Antibody Fv variants against rice early nodulin-like protein 1

The target, the phytocyanin domain of early nodulin-like protein 1 from Oryza sativa subsp. japonica: YVFYAGGRDGWVVDPAESFNYWAERNRFQVNDTIVFLHDDEVGGSVLQVTEGDFDTCSTGNPVQRLEDVAAGRSVFRFDRSGPFFFISGDEDRCQKGQKLYIIVMA

The starting Fv: VH: QVQLQESGPGLVKPSQTLSLTCSFSGFSLPPSAISMGWIRQPSGKGLEWLAHITPRDRKFYNPSLKSRLTISKDTSKNQVSLKITSVTAADTAVYFCAHLNDSFLSLDYWGQGTLVTVSS VL: DIQMTQSTSSLSASVGDRVTITCRASQSILGDLNWYQQKPGKAVKLLIYYASHLQSGVPSRFSGSGSGTDYTLTISSLQQEDFATYFCQQSFNKSWTFGQGTKLEIK

Folding the sequences together gives this model.
Amino acid sequence: YVFYAGGRDGWVVDPAESFNYWAERNRFQVNDTIVFLHDDEVGGSVLQVTEGDFDTCSTGNPVQRLEDVAAGRSVFRFDRSGPFFFISGDEDRCQKGQKLYIIVMA
Amino acid sequence: QVQLQESGPGLVKPSQTLSLTCSFSGFSLPPSAISMGWIRQPSGKGLEWLAHITPRDRKFYNPSLKSRLTISKDTSKNQVSLKITSVTAADTAVYFCAHLNDSFLSLDYWGQGTLVTVSS
Amino acid sequence: DIQMTQSTSSLSASVGDRVTITCRASQSILGDLNWYQQKPGKAVKLLIYYASHLQSGVPSRFSGSGSGTDYTLTISSLQQEDFATYFCQQSFNKSWTFGQGTKLEIK
């Protein structure tokens, strides 16, 4: 399956529904894809990080920075089960709610 | 249990403003989290997307019609409205509202549509 | 602006036939393609989202495939209730567009 984090609003700082609540009402499995839309109105970037860096919104040492596959569109494919943590590339945006963790099922 | 009902004037004179309302109910999400769009279909023709409104009040418009369109949401009334200014005979169509599934970006529930005729 | 082309406007088939409807985008849309069914006097129904995923409650005889610019909807064994017009729609960019529709007539 392909899921759009934040829906048509995209990877926003202050989502109408928190990203974690959105994640809880969806079921993610290995090989599913998540899409982050961050056009020029939304802006920003997406980092995959550790749980510790997720908790502190620390952007300096990410697991990876997600590359755009098209302008304003970042994607990630879940290649294993377990937890995944995503934050904004901007610490202030992360602290304002631009962060998401997902638990992927086998 | 999801219900979408379009309401419109039926007949509108050229140069006037067409106002449409979509009443929605039966979603498990609160009204503020509901994402809704408008699509039209002239008689015997295809579907044309008009506008969409998101939970954060972001508004997307068909670029060819953008100067004439206004979409809004009233969460206290569970309604989404569309206005089209300066109508002509080309605006004669069945108008649908449809819910957007935010996780998949698909129009998963549509209303039955309401016919609007522009005639002098 | 992304144009969606359904090259066949009308198609006739018999009950039990395998039917394929095609849709082509003017540029790659990375699988952001939905299929809808419209019957006269009825609300439009979502059949397929993201090119290949079946909407809940849609019969398993419907399937979708494709990537890049070329997409197909397949009905594996046509039923009488499948008489309808079928539209593809891209959700890739901010300006969503539909194909012109393919009317399926059952002989």

Binder residues are marked HC (heavy chain) or LC (light chain), unmarked residues are the target's, and numbering is sequential along each chain. All structures and binding effects here are computed, and none has been measured.

The site spans loops and adjoining strands. CDR-H2, CDR-H3 and CDR-L3 gather around loop residues R8 and D9, with the acidic D39, D40 and E41 to one side. CDR-H3 also runs along Y1 to Y4 and reaches W22 in a helix, while the light chain meets Y4 and R73 on the strands. The starting Fv is the first baseline, and only a mutant that improves on the baseline replaces it.

1. HC F60D leaves predicted affinity about level. In CDR-H2, the aspartate packs against R8 as the phenylalanine did and adds a salt bridge to it. Lost hydrogen bonds from HC T54 and HC R56 to D9 may offset that gain.

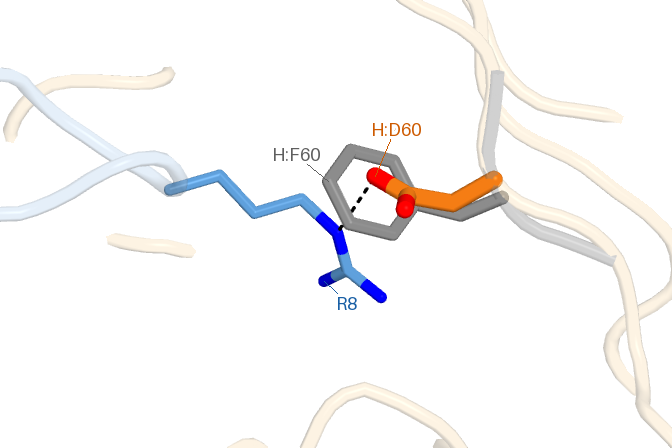
HC F60D beside target R8, with the old binder laid onto the new pose, the old side chain gray, the new one orange and the target blue. In every panel, a dashed line is a polar contact in that particular model; the text follows the consensus of the predictions, so the two can differ.

2. With HC H52Y + P55F + S103Y, computed binding goes down sharply. The two CDR-H2 residues originally only graze the target, whereas HC S103 in CDR-H3 pairs backbones with Y4 and hydrogen-bonds to W22. The mutant cannot be placed reliably. Crowding by the larger rings is plausible, but no single substitution can be blamed.

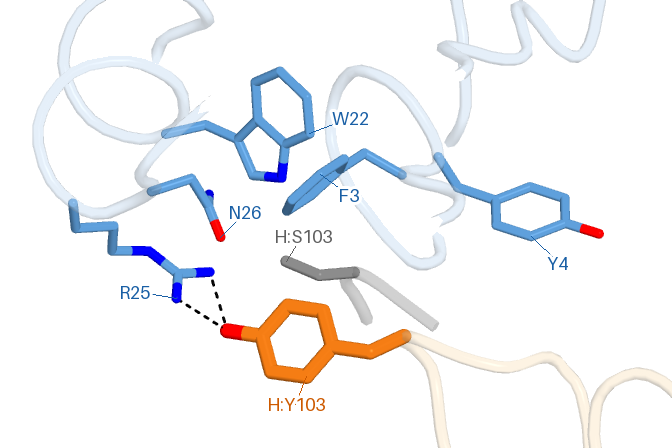
HC S103Y with target F3, Y4, W22, R25 and N26.

3. HC S103V alone makes predicted affinity fall steeply. There is no dependable model of this complex, but valine lacks a hydroxyl to offer W22 and adds branching beside the backbone pairing with Y4. Either could be costly.

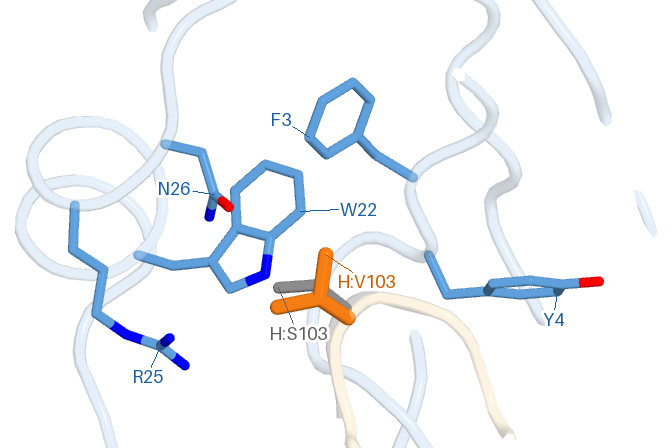
HC S103V with target F3, Y4, W22, R25 and N26.

4. Computed binding goes down with HC F104H. This CDR-H3 phenylalanine rests against Y1 and F3, and a smaller, more polar ring may suit those aromatics less well. The mutant's placement is too uncertain to confirm that.

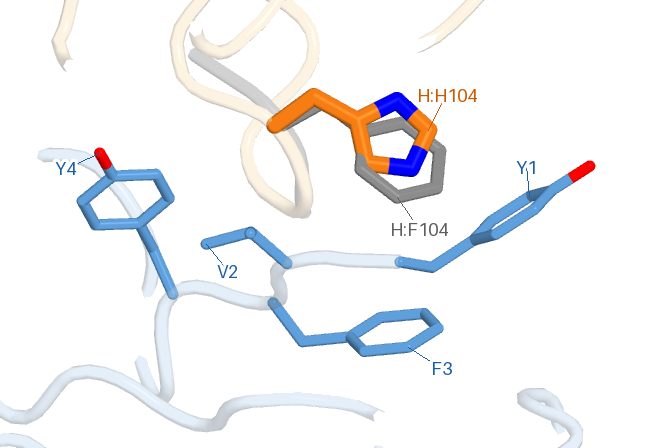
HC F104H near target Y1, V2, F3 and Y4.

5. HC F60Y makes no real difference to predicted affinity. The ring stays against R8 and the new hydroxyl bonds to D9. In what looks like an even trade, HC R56 and HC R58 rearrange, the latter giving up its salt bridge to D39.

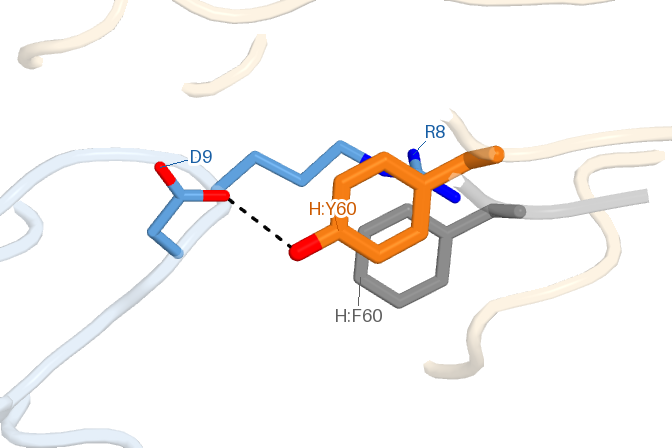
HC F60Y beside target R8 and D9.

6. For HC P55K + LC F92A, predicted affinity falls a long way. LC F92 in CDR-L3 lies against R73 and hydrogen-bonds to it through its backbone, while HC P55 only brushes D9 and A16. Losing the ring over the arginine could hurt, as could the lysine, but the two are not separated and no trustworthy pose emerges.

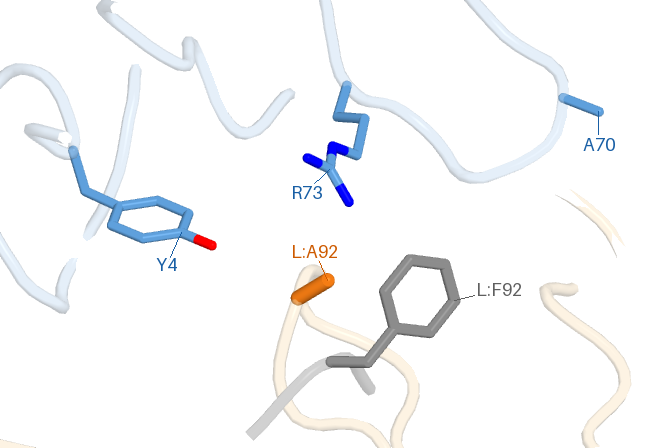
LC F92A with target Y4, A70 and R73.

7. Computed binding holds steady with LC W96L. Leucine gives up most of the tryptophan's packing against R8. Elsewhere in CDR-L3, the backbones of LC S91 and LC N93 take over hydrogen bonding to R8 from LC K94, which may compensate.

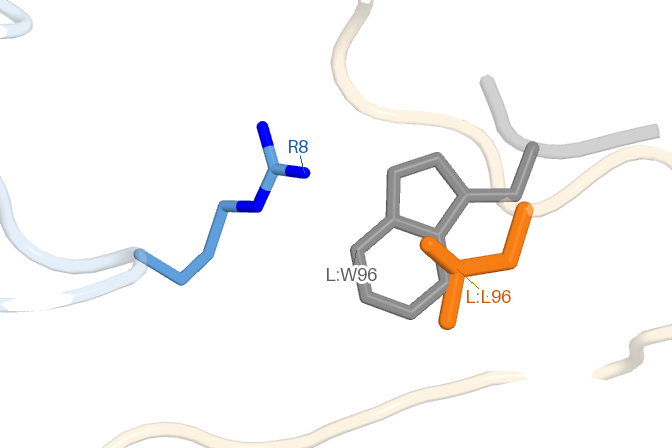
LC W96L beside target R8.

8. With LC D32E, predicted affinity rises slightly, and this mutant becomes the baseline. The CDR-L1 carboxylate keeps its hydrogen bond to Y4 and its salt bridge to R73, and the side chain now packs against both. LC Y50 also settles against Y4. The extra methylene seems to give a closer fit with the same chemistry.

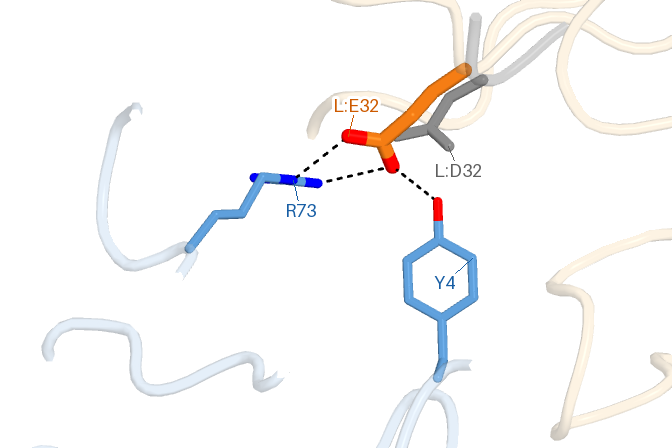
LC D32E with target Y4 and R73.

9. HC F104H, now on the LC D32E baseline, again sends computed binding down. Phenylalanine here contacts V2 and F3. Histidine keeps F3 but exchanges the V2 packing for a hydrogen bond to its backbone, and HC D102 loses its bond to the R8 backbone. The new polar contact apparently does not cover the losses in this setting.

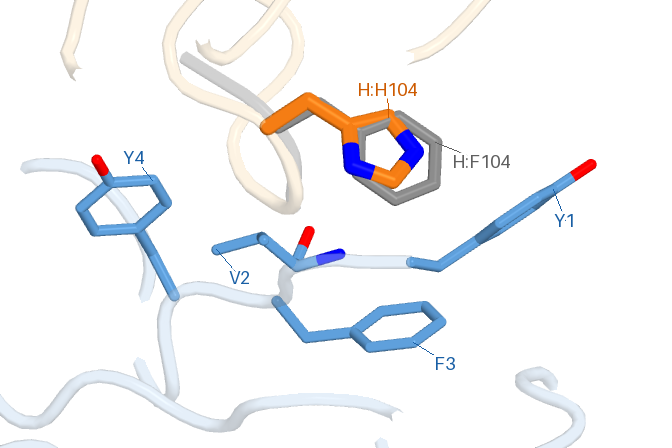
HC F104H near target Y1, V2, F3 and Y4.

10. HC L29Q leaves predicted affinity essentially unchanged. The CDR-H1 leucine leans on R25, whereas glutamine only skims E17 and R25. Either that packing matters little, or new contacts from LC Y49 and LC H53 to V2 make up for it.

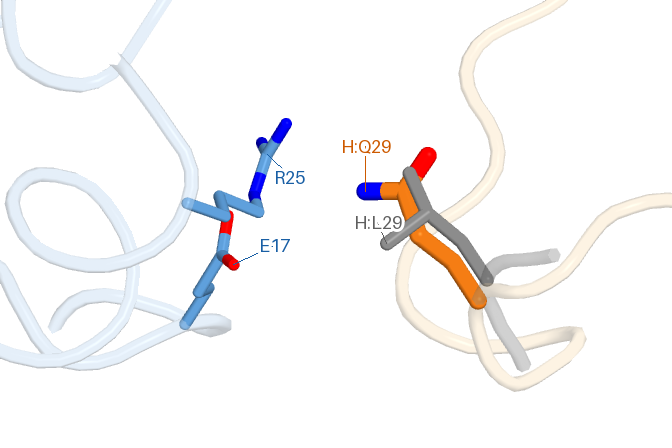
HC L29Q near target E17 and R25.

11. After HC P55G + LC H53D + LC K94N, computed binding is about the same. The glycine is as peripheral as the proline was. LC D53 in CDR-L2 stays against Y1 and adds a bond to the V2 backbone, while LC N94 swaps the lysine's salt bridge with D40 for a backbone hydrogen bond to R8. HC D102 ends up near E17, and their repulsion may cancel any gain.

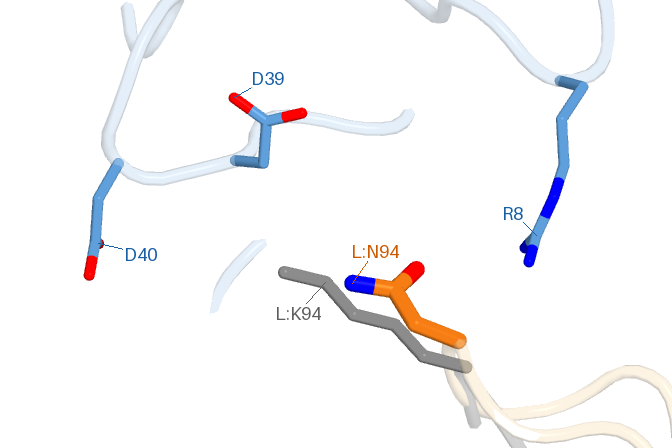
LC K94N with target R8, D39 and D40.

12. Predicted affinity rises with LC H53N + K94N, and both substitutions join the baseline. LC N53 keeps the histidine's contact with Y1, and LC N94 hydrogen-bonds to R8 in place of the D40 salt bridge. LC L30 and LC F92 gain packing against A70 and A71, respectively. A neutral amide may be a better neighbor for R8 than lysine is, but mutant 11 also carries LC K94N, so the credit belongs to the pair.

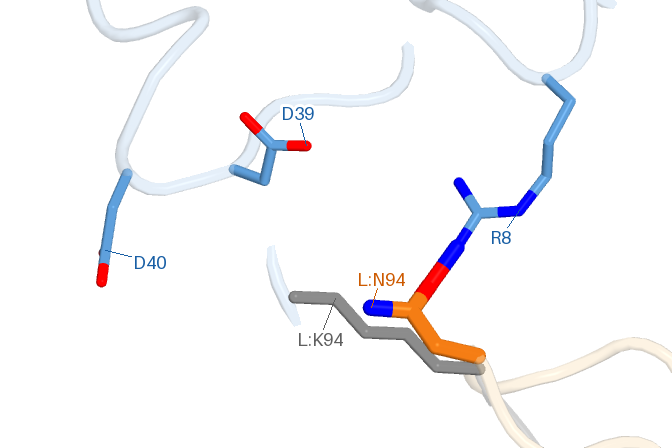
LC K94N with target R8, D39 and D40.

13. HC F60Y on this baseline leaves computed binding flat once more. Tyrosine retains the R8 packing and bonds to D9, but HC R56 loses its backbone bond to D9, as in mutant 5. The hydroxyl appears to redistribute contacts with no net benefit.

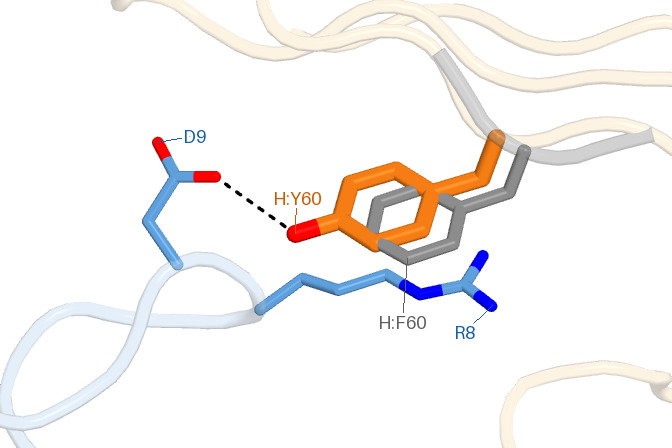
HC F60Y beside target R8 and D9.

14. HC T54S + R58K + F104Q makes predicted affinity fall. In CDR-H2, serine keeps the hydrogen bond to D9 but loses the threonine's packing against R8 and D9. Lysine drops the arginine's salt bridges to D39 and E41, though also its close approach to the like-charged R8. Glutamine lets go of F3. Any of the lost attractions could contribute.

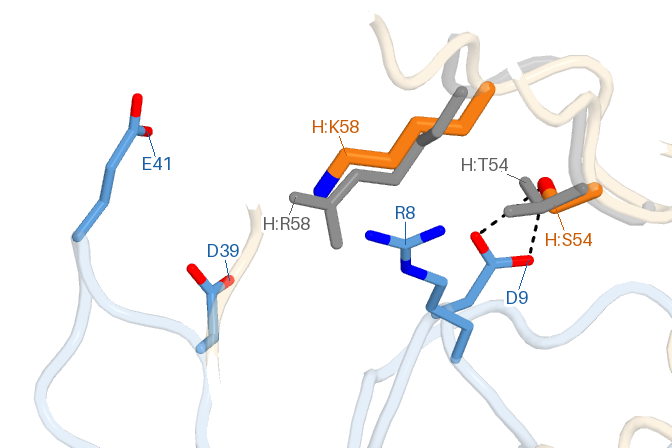
HC R58K and HC T54S with target R8, D9, D39 and E41.

15. With HC T54S + S103T + F104Q, computed binding goes down. HC T103 preserves the bonds to Y4 and W22 and adds contact with F3. The drop is milder than with the similarly shaped valine, which suggests that the hydroxyl matters, although the backgrounds differ. HC S54 and HC Q104 shed the same packing as in mutant 14, making them plausible but unproven causes.

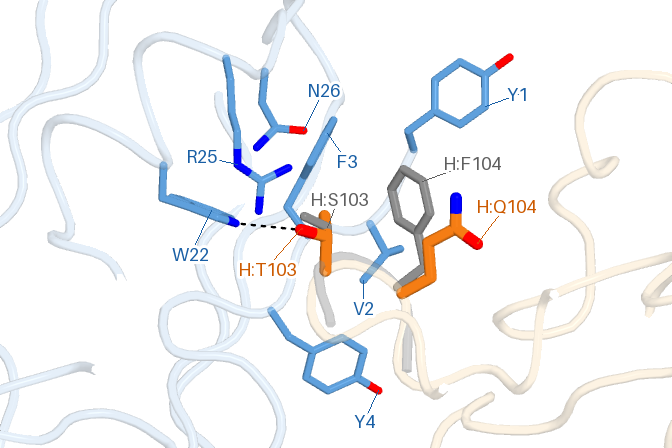
HC S103T and HC F104Q with target Y1 to Y4, W22, R25 and N26.

16. HC P55G + D102S + F104H brings a slight rise in predicted affinity and becomes the baseline. HC S102 bonds to R25 and pairs backbones with G7, replacing the aspartate's G7 packing and bond to the R8 backbone. HC G55 remains peripheral, HC H104 loses the F3 contact, and HC H52 gains a bond to R8. Since HC F104H alone is unfavorable, its companions probably compensate, perhaps by removing a negative charge near E17.

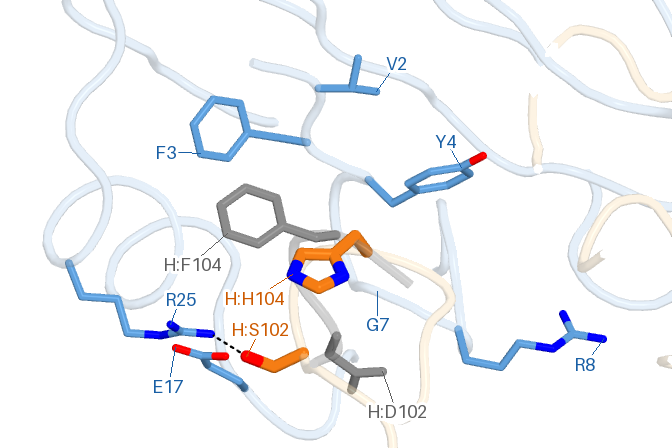
HC D102S and HC F104H with target residues including F3, G7, R8, E17 and R25.

The best design overall is mutant 16, carrying HC P55G + D102S + F104H and LC D32E + H53N + K94N. Its predicted affinity is far above that of the starting Fv, and its interface is modelled with moderate confidence.

Its sequence: VH: QVQLQESGPGLVKPSQTLSLTCSFSGFSLPPSAISMGWIRQPSGKGLEWLAHITGRDRKFYNPSLKSRLTISKDTSKNQVSLKITSVTAADTAVYFCAHLNSSHLSLDYWGQGTLVTVSS VL: DIQMTQSTSSLSASVGDRVTITCRASQSILGELNWYQQKPGKAVKLLIYYASNLQSGVPSRFSGSGSGTDYTLTISSLQQEDFATYFCQQSFNNSWTFGQGTKLEIK

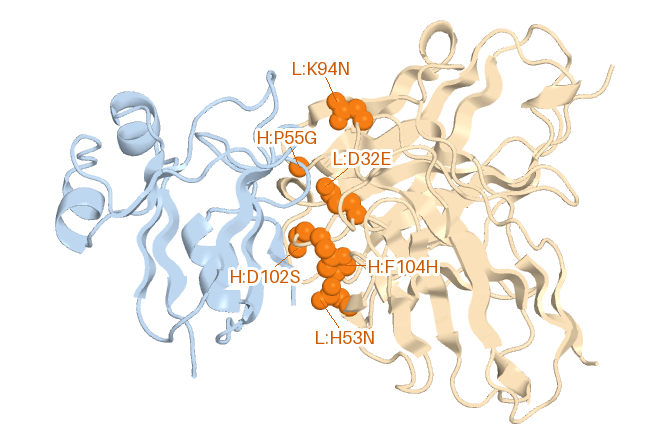
The final complex, with the target pale blue, the binder pale orange and side chains that differ from the start as orange spheres.

The predictions favor a binder that holds both the R8–D9 loop and the strand surface at Y4 and R73. HC T54 and HC R56 grip D9, while HC F60, HC L100 and HC L105 pack around R8. For Y4 and W22, the preference is a small hydroxyl-bearing residue at HC 103. For Y4 and R73 it is glutamate at LC 32, with the ring of LC F92 retained against the arginine. Neutral polar residues at LC 53, LC 94 and HC 102 do well, though only combinations support them.

The predictions argue against valine at HC 103 and against histidine at HC 104 on its own. Less directly, they discourage a bulky residue at HC 103 or trimming HC T54, HC R58 or LC F92. Extra polar contacts from HC 60 bring no computed gain, so a new bond is best judged together with whatever its neighbors lose.